The target is a YgiT-type zinc finger protein from Morganella.

Target sequence: MKDMESCPVCGEGSLHPAQEEVEIEYKSEKHSVTLMSHICDECGSEIATREDAKRNKDTVIALHQERDSRR

Starting binder: QIESVIFKDKDLKKILDFIKSKKDSNYFFFIGFSKPASKEDYKFVEELAEKIKKELPDYIPVHYISKKGRAVLDIYKKSPDENPKVIMIEIKN

A model of the two together, with the target as the first chain:
Amino acid sequence: MKDMESCPVCGEGSLHPAQEEVEIEYKSEKHSVTLMSHICDECGSEIATREDAKRNKDTVIALHQERDSRR
Amino acid sequence: QIESVIFKDKDLKKILDFIKSKKDSNYFFFIGFSKPASKEDYKFVEELAEKIKKELPDYIPVHYISKKGRAVLDIYKKSPDENPKVIMIEIKN
Repeated sequence: MKDMESCPVCGEGSLHPAQEEVEIEYKSEKHSVTLMSHICDECGSEIATREDAKRNKDTVIALHQERDSRR
Repeated sequence: QIESVIFKDKDLKKILDFIKSKKDSNYFFFIGFSKPASKEDYKFVEELAEKIKKELPDYIPVHYISKKGRAVLDIYKKSPDENPKVIMIEIKN
């Protein structure tokens, strides 16, 4: 499949890599994590590519494991 | 390539059922709204995430608010990913 980083939402813009510090909740606590994404320069949609999703999953799993190791 | 599906309203059961129909496949789900989210949109994402925590324990729901003010829910399958696919779910309400 040809992946030219075209936006899957609007079909018009190009996807640009970005990272974003966001707040997520785990076990009733809020945690700041850095997530990878791509942003469409036309519609502004935030998209997780396959690679972004894999890295973000690893980030979240590591956070969960670190939190779970505390009492 | 990212697959996408559009829902015309915030029907929690319909969206949850769609996710459940894919649960045996190796998918990541990325759920978002096409416009900046209202407070009701944030609440919807929170409710969906809680349902997934309870009913799909093999999945990890992660919800947040993006820098652009959009409610987002990412759903990862816990099992090892050799070749995952991404399904983007857009809610157009």

All structures here are predictions, and each effect on binding is computed from them rather than measured.

## V62->I + I65->V + V86->T

Computed binding goes down with this variant. Binder I62 keeps the valine's hydrophobic contact with target I24 and V60, and position 65 stays peripheral. T86 gives up the valine's contact with target R50, a possible cost, though no change is isolated. The starting design remains the template.

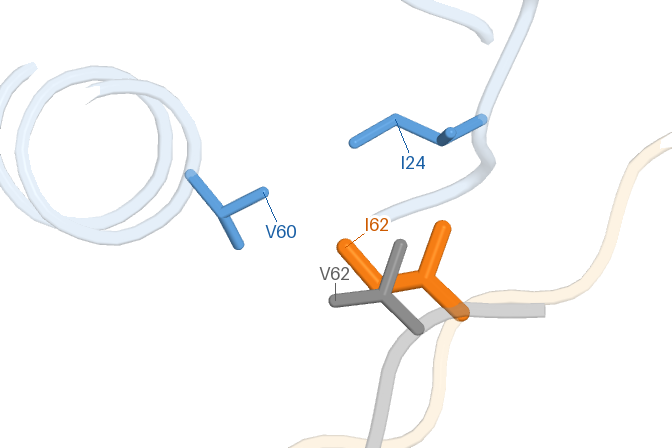
V62->I beside target I24 and V60, with the old side chain gray, the new one orange and target residues blue. Dashes in these pictures mark polar contacts in a single prediction; the text counts only contacts that most of the models share.

## F28->Q

The calculation is indifferent to this change. The binder's phenylalanine lies against target A53, K54 and K57, whereas glutamine only grazes A53 and K57. Binder F30 now reaches A53, which may compensate. The template keeps F28.

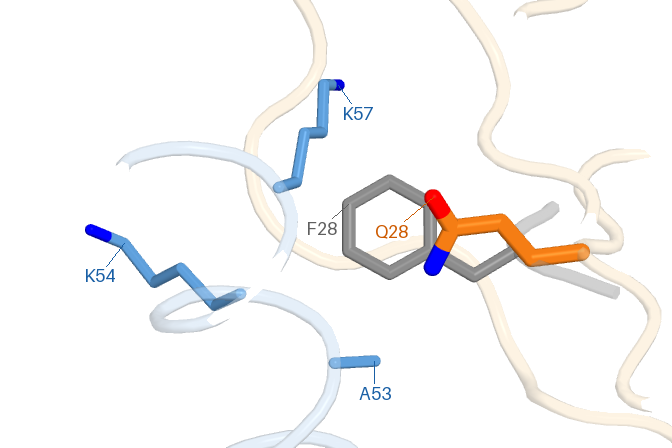
F28->Q with target A53, K54 and K57.

## I2->K + I60->W + K77->Y

This combination is strongly disfavored, and the calculation cannot place the binder reliably. In the unchanged template, I2 rests on target P8, I60 skims the target's V60, I61 and H64, and the K77 backbone hydrogen-bonds to target K57. Charge at a hydrophobic contact or added aromatic bulk could be responsible.

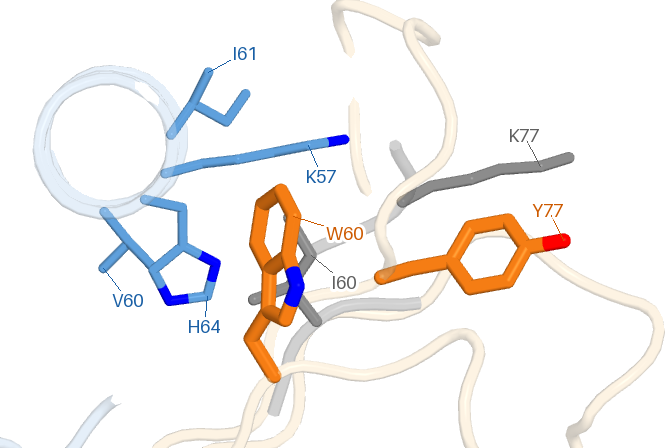
I60->W + K77->Y near target K57, V60, I61 and H64.

## I60->E + V62->P + Y76->R

Computed binding falls sharply, leaving no trustworthy complex, and the variant is dropped. Proline could distort the binder strand that holds V62 against target I24 and V60. Glutamate brings charge near target V60 and I61, while arginine replaces a ring lying along target A53, N56 and the positively charged K57.

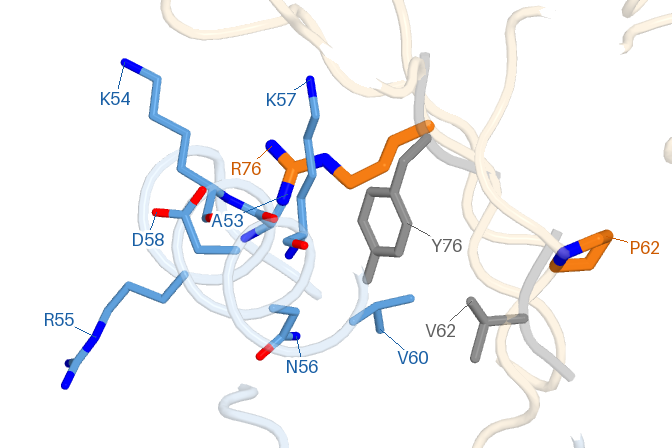
Y76->R + V62->P, laid onto the template's pose, with the target's A53 to D58 and V60.

## K43->R

Predicted binding holds level. Neither side chain makes lasting contact with the target from this binder helix, and the charge is conserved. K43 stays.

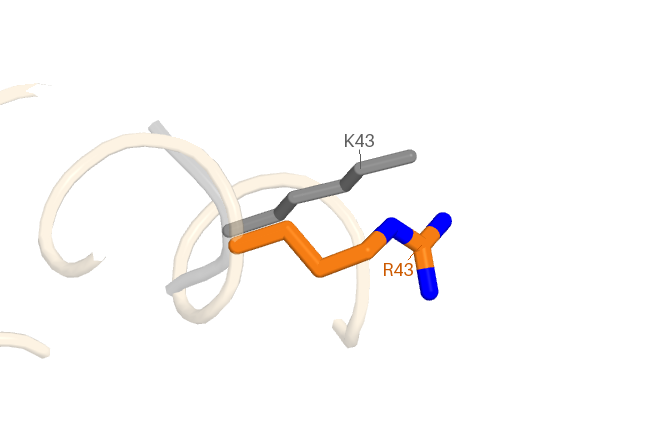
K43->R, with no target residue close enough to draw.

## F30->Q

This change is expected to help. The binder's ring lies over target E46, I47 and A48; glutamine instead hydrogen-bonds to the A48 backbone. A smaller, polar side chain may suit this mix of exposed backbone and charge. Q30 enters the template.

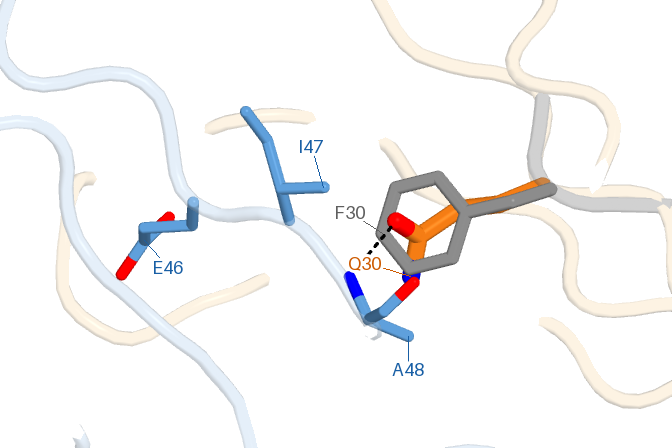
F30->Q with target E46, I47 and A48.

## Q30->N + R70->E + Y76->R

The calculation strongly disfavors this variant and finds no dependable binding arrangement, so it is discarded. The shorter N30 may not reach target A48, and E70 puts negative charge near target E46. Y76->R has now appeared in both this collapse and an earlier one, making it suspect without isolating it.

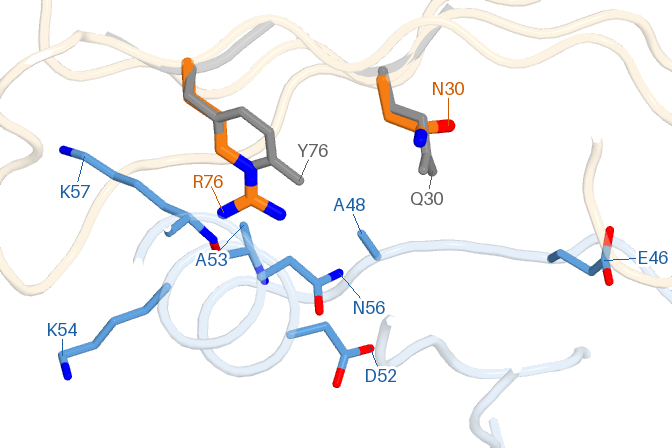
Y76->R + Q30->N, laid onto the template's pose, with target E46, A48, A53, N56 and K57.

## Q30->N

On its own, this change leaves computed binding about the same. Asparagine loses the hydrogen bond to target A48, while binder R70 gains a salt bridge to target E46, perhaps offsetting it. The previous collapse therefore probably involves R70->E or Y76->R. Q30 is retained.

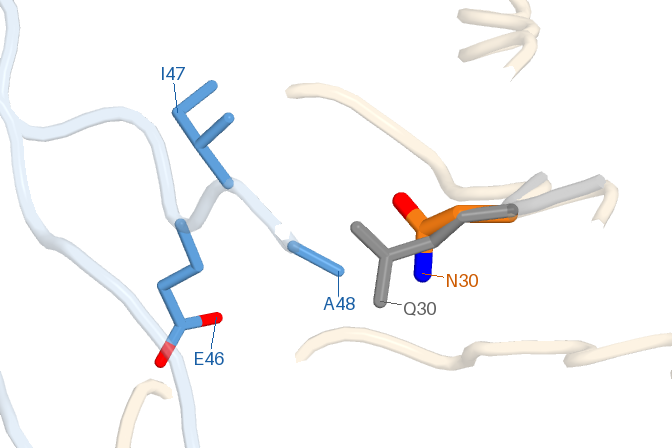
Q30->N with target E46, I47 and A48.

## E82->D

Shortening this acid is expected neither to help nor to hurt. Both side chains reach target K54 from a binder loop and offer it the opposite charge. The template keeps E82.

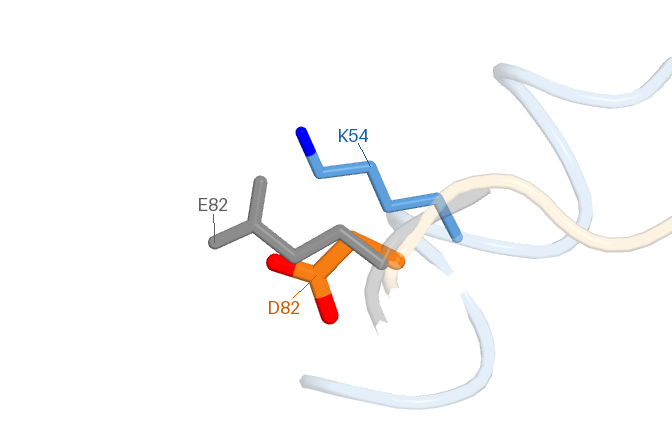
E82->D beside target K54.

## V45->I + S66->N + P84->I

Computed binding goes up, and the variant becomes the template. Binder I84 keeps the backbone hydrogen bond to target R50 and adds contact with A53 and K54, plausibly covering more of that helix. I45 lies away from the interface, and N66 loses the serine's hydrogen bond to target E46. The bond from binder Q30 to target A48 also disappears, so it seems dispensable. I84 is the likeliest contributor, but is not isolated.

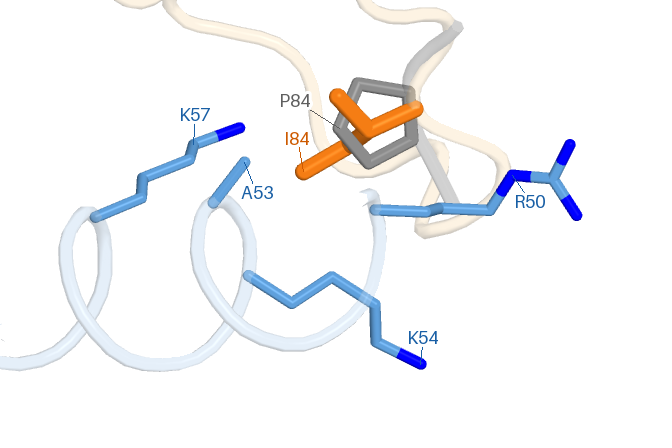
P84->I with target R50, A53, K54 and K57.

## I2->V + S79->D + E82->A

These changes are expected to hurt and are not kept. Binder V2 still meets target P8 and adds M4, and D79 preserves the backbone hydrogen bond to target K57. Alanine removes the salt bridge from E82 to target K54, and binder I84 loses its contact with A53 and K54. A looser hold on this helix may explain the decline.

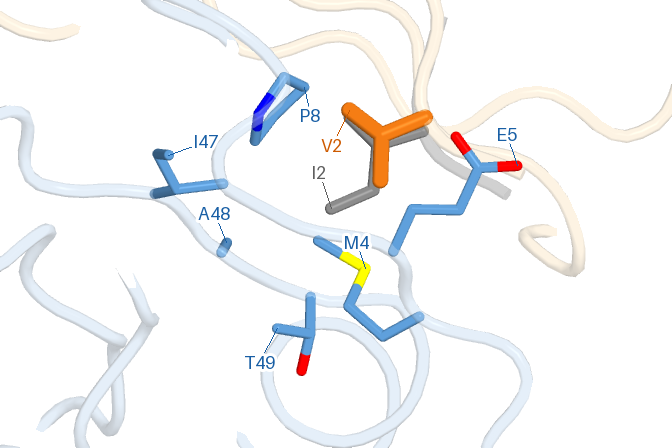
I2->V with target M4, P8, I47 and T49.

## I60->L + N66->W + K68->R

The calculation disfavors this set, so the template stands. Binder W66 spreads across target E20, V22, S37 and E46, and L60 meets target H64. However, R68 loses the lysine's hydrogen bond to the target G44 backbone, and binder I84 loses its bond to target R50. The added area may count for little because tryptophan covers acidic side chains without balancing their charge.

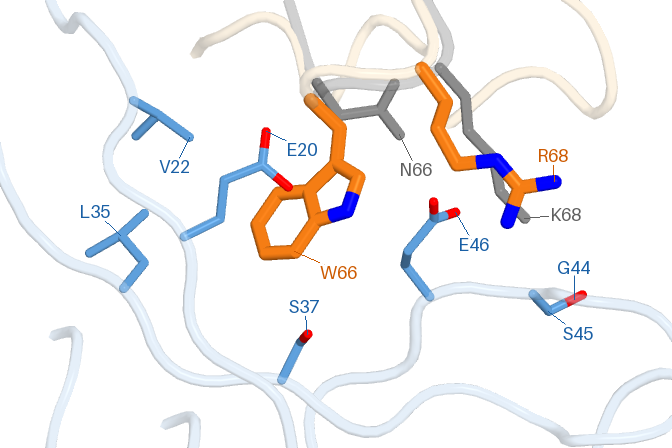
N66->W + K68->R with target E20, V22, S37, G44 and E46.

## Y76->I + E82->D + I84->V

Computed binding hardly moves, and the template is unchanged. Binder I76 still covers target K57 and V60 but gives up N56, D82 keeps the salt bridge to K54, and V84 retains K54 while losing A53. Position 76 may need hydrophobic surface more than an aromatic ring.

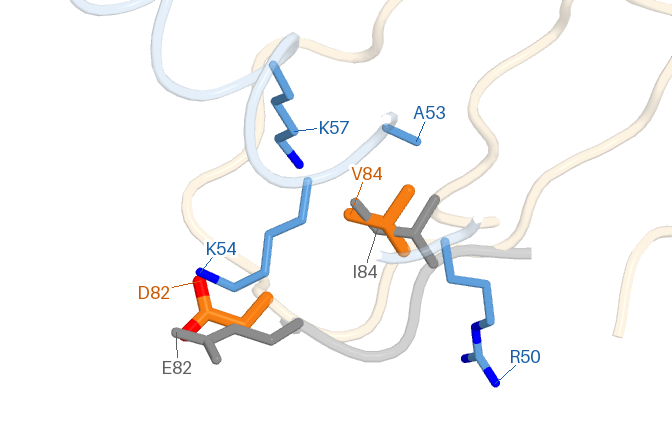
I84->V + E82->D with target R50, A53, K54 and K57.

## I65->V

The calculation shows no real preference here, and I65 stays. Either side chain only brushes target E20 and V22. This points to V62->I or V86->T in the first variant's decline, although the template has since changed.

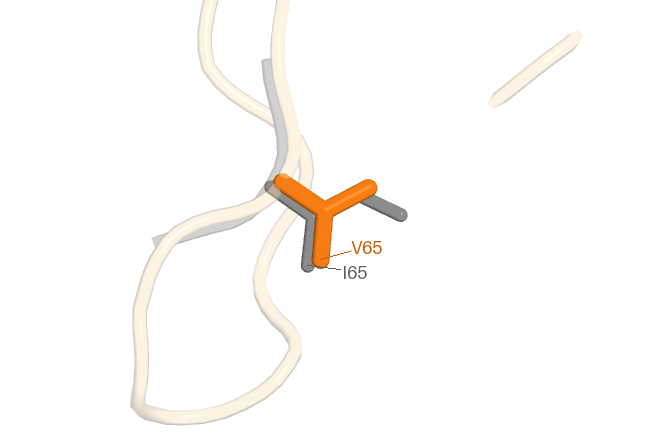
I65->V, with no target residue close enough to draw.

## S4->V + H63->P + N66->K

This variant is favored by the calculation and becomes the template. Binder K66 forms salt bridges with target E20 and E46, supplying the positive charge that serine, asparagine and tryptophan lack. V4 adds hydrophobic contact with target P8, while P63 remains marginal near target I24. Backbone hydrogen bonds to target K57 also shift, leaving binder S79 and appearing at K78 and P80. The charge pairing is an appealing explanation, but the changes share the credit.

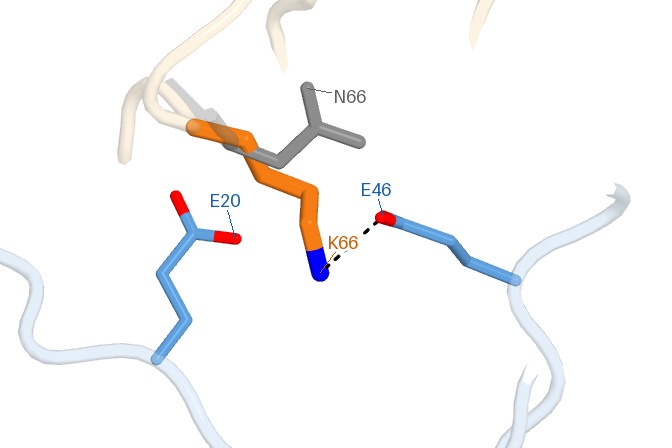
N66->K with target E20 and E46.

## I2->F + S79->K + V86->Y

Computed binding drops steeply, and the variant is set aside. Binder F2 keeps target P8 and I47 but loses T49, and neighboring V4 comes away from P8. Y86 trades target R50 for A48, while K79 gains a backbone hydrogen bond to K57 but adds like charge nearby. The rings may be too large, since contacts from binder Y64 to target I24 and from Y76 to target V60 vanish too.

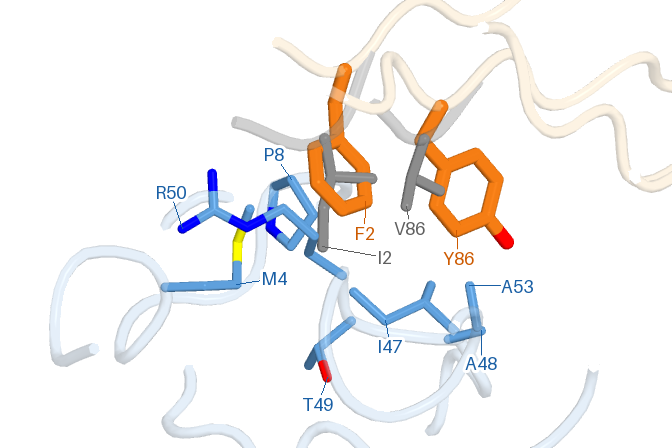
I2->F + V86->Y with target P8, I47, A48, T49 and R50.

## What the predictions favor

The best design carries S4->V + F30->Q + V45->I + H63->P + S66->K + P84->I. Its interface is confidently modelled, and its predicted binding is far better than the starting design's.

Final binder: QIEVVIFKDKDLKKILDFIKSKKDSNYFFQIGFSKPASKEDYKFIEELAEKIKKELPDYIPVPYIKKKGRAVLDIYKKSPDENIKVIMIEIKN

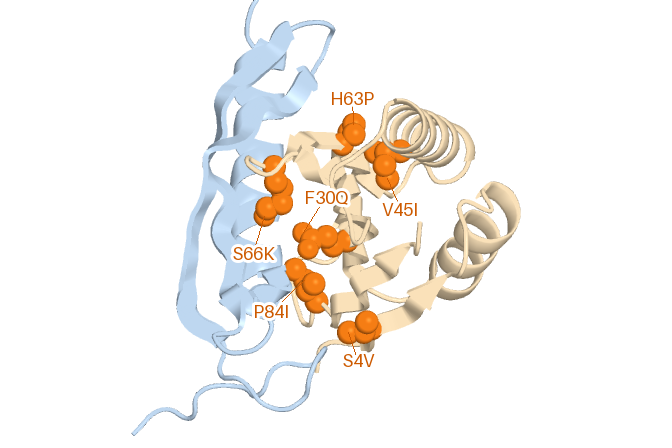
The final complex, with the target pale blue, the binder pale orange and side chains that differ from the start as orange spheres.

The predictions favor hydrophobic contacts from the binder's strands and adjoining loops. I2 and V4 meet target P8, M88 meets I47, and V62 and Y64 cover the target's V22, I24, L35 and V60. Along the target helix, binder V86 meets R50, I84 meets K54 and Y76 meets K57 and V60. Valine at 84 and isoleucine at 76 appear tolerated.

Polar positions do best in the calculation when they complement the target: lysine at binder 66 for E20 and E46, acids at 81 or 82 for K54, and backbone hydrogen bonds from the 77 to 80 stretch to K57. At binder 30, a polar amide is favored over phenylalanine, even without a persistent hydrogen bond.

The predictions argue against large rings at binder 2, 66 and 86, proline at 62, arginine at 76, acids at 60 or 70, and losing the acid at 82 or the contact from 86 to target R50. These cautions all come from combined changes, so each is tentative.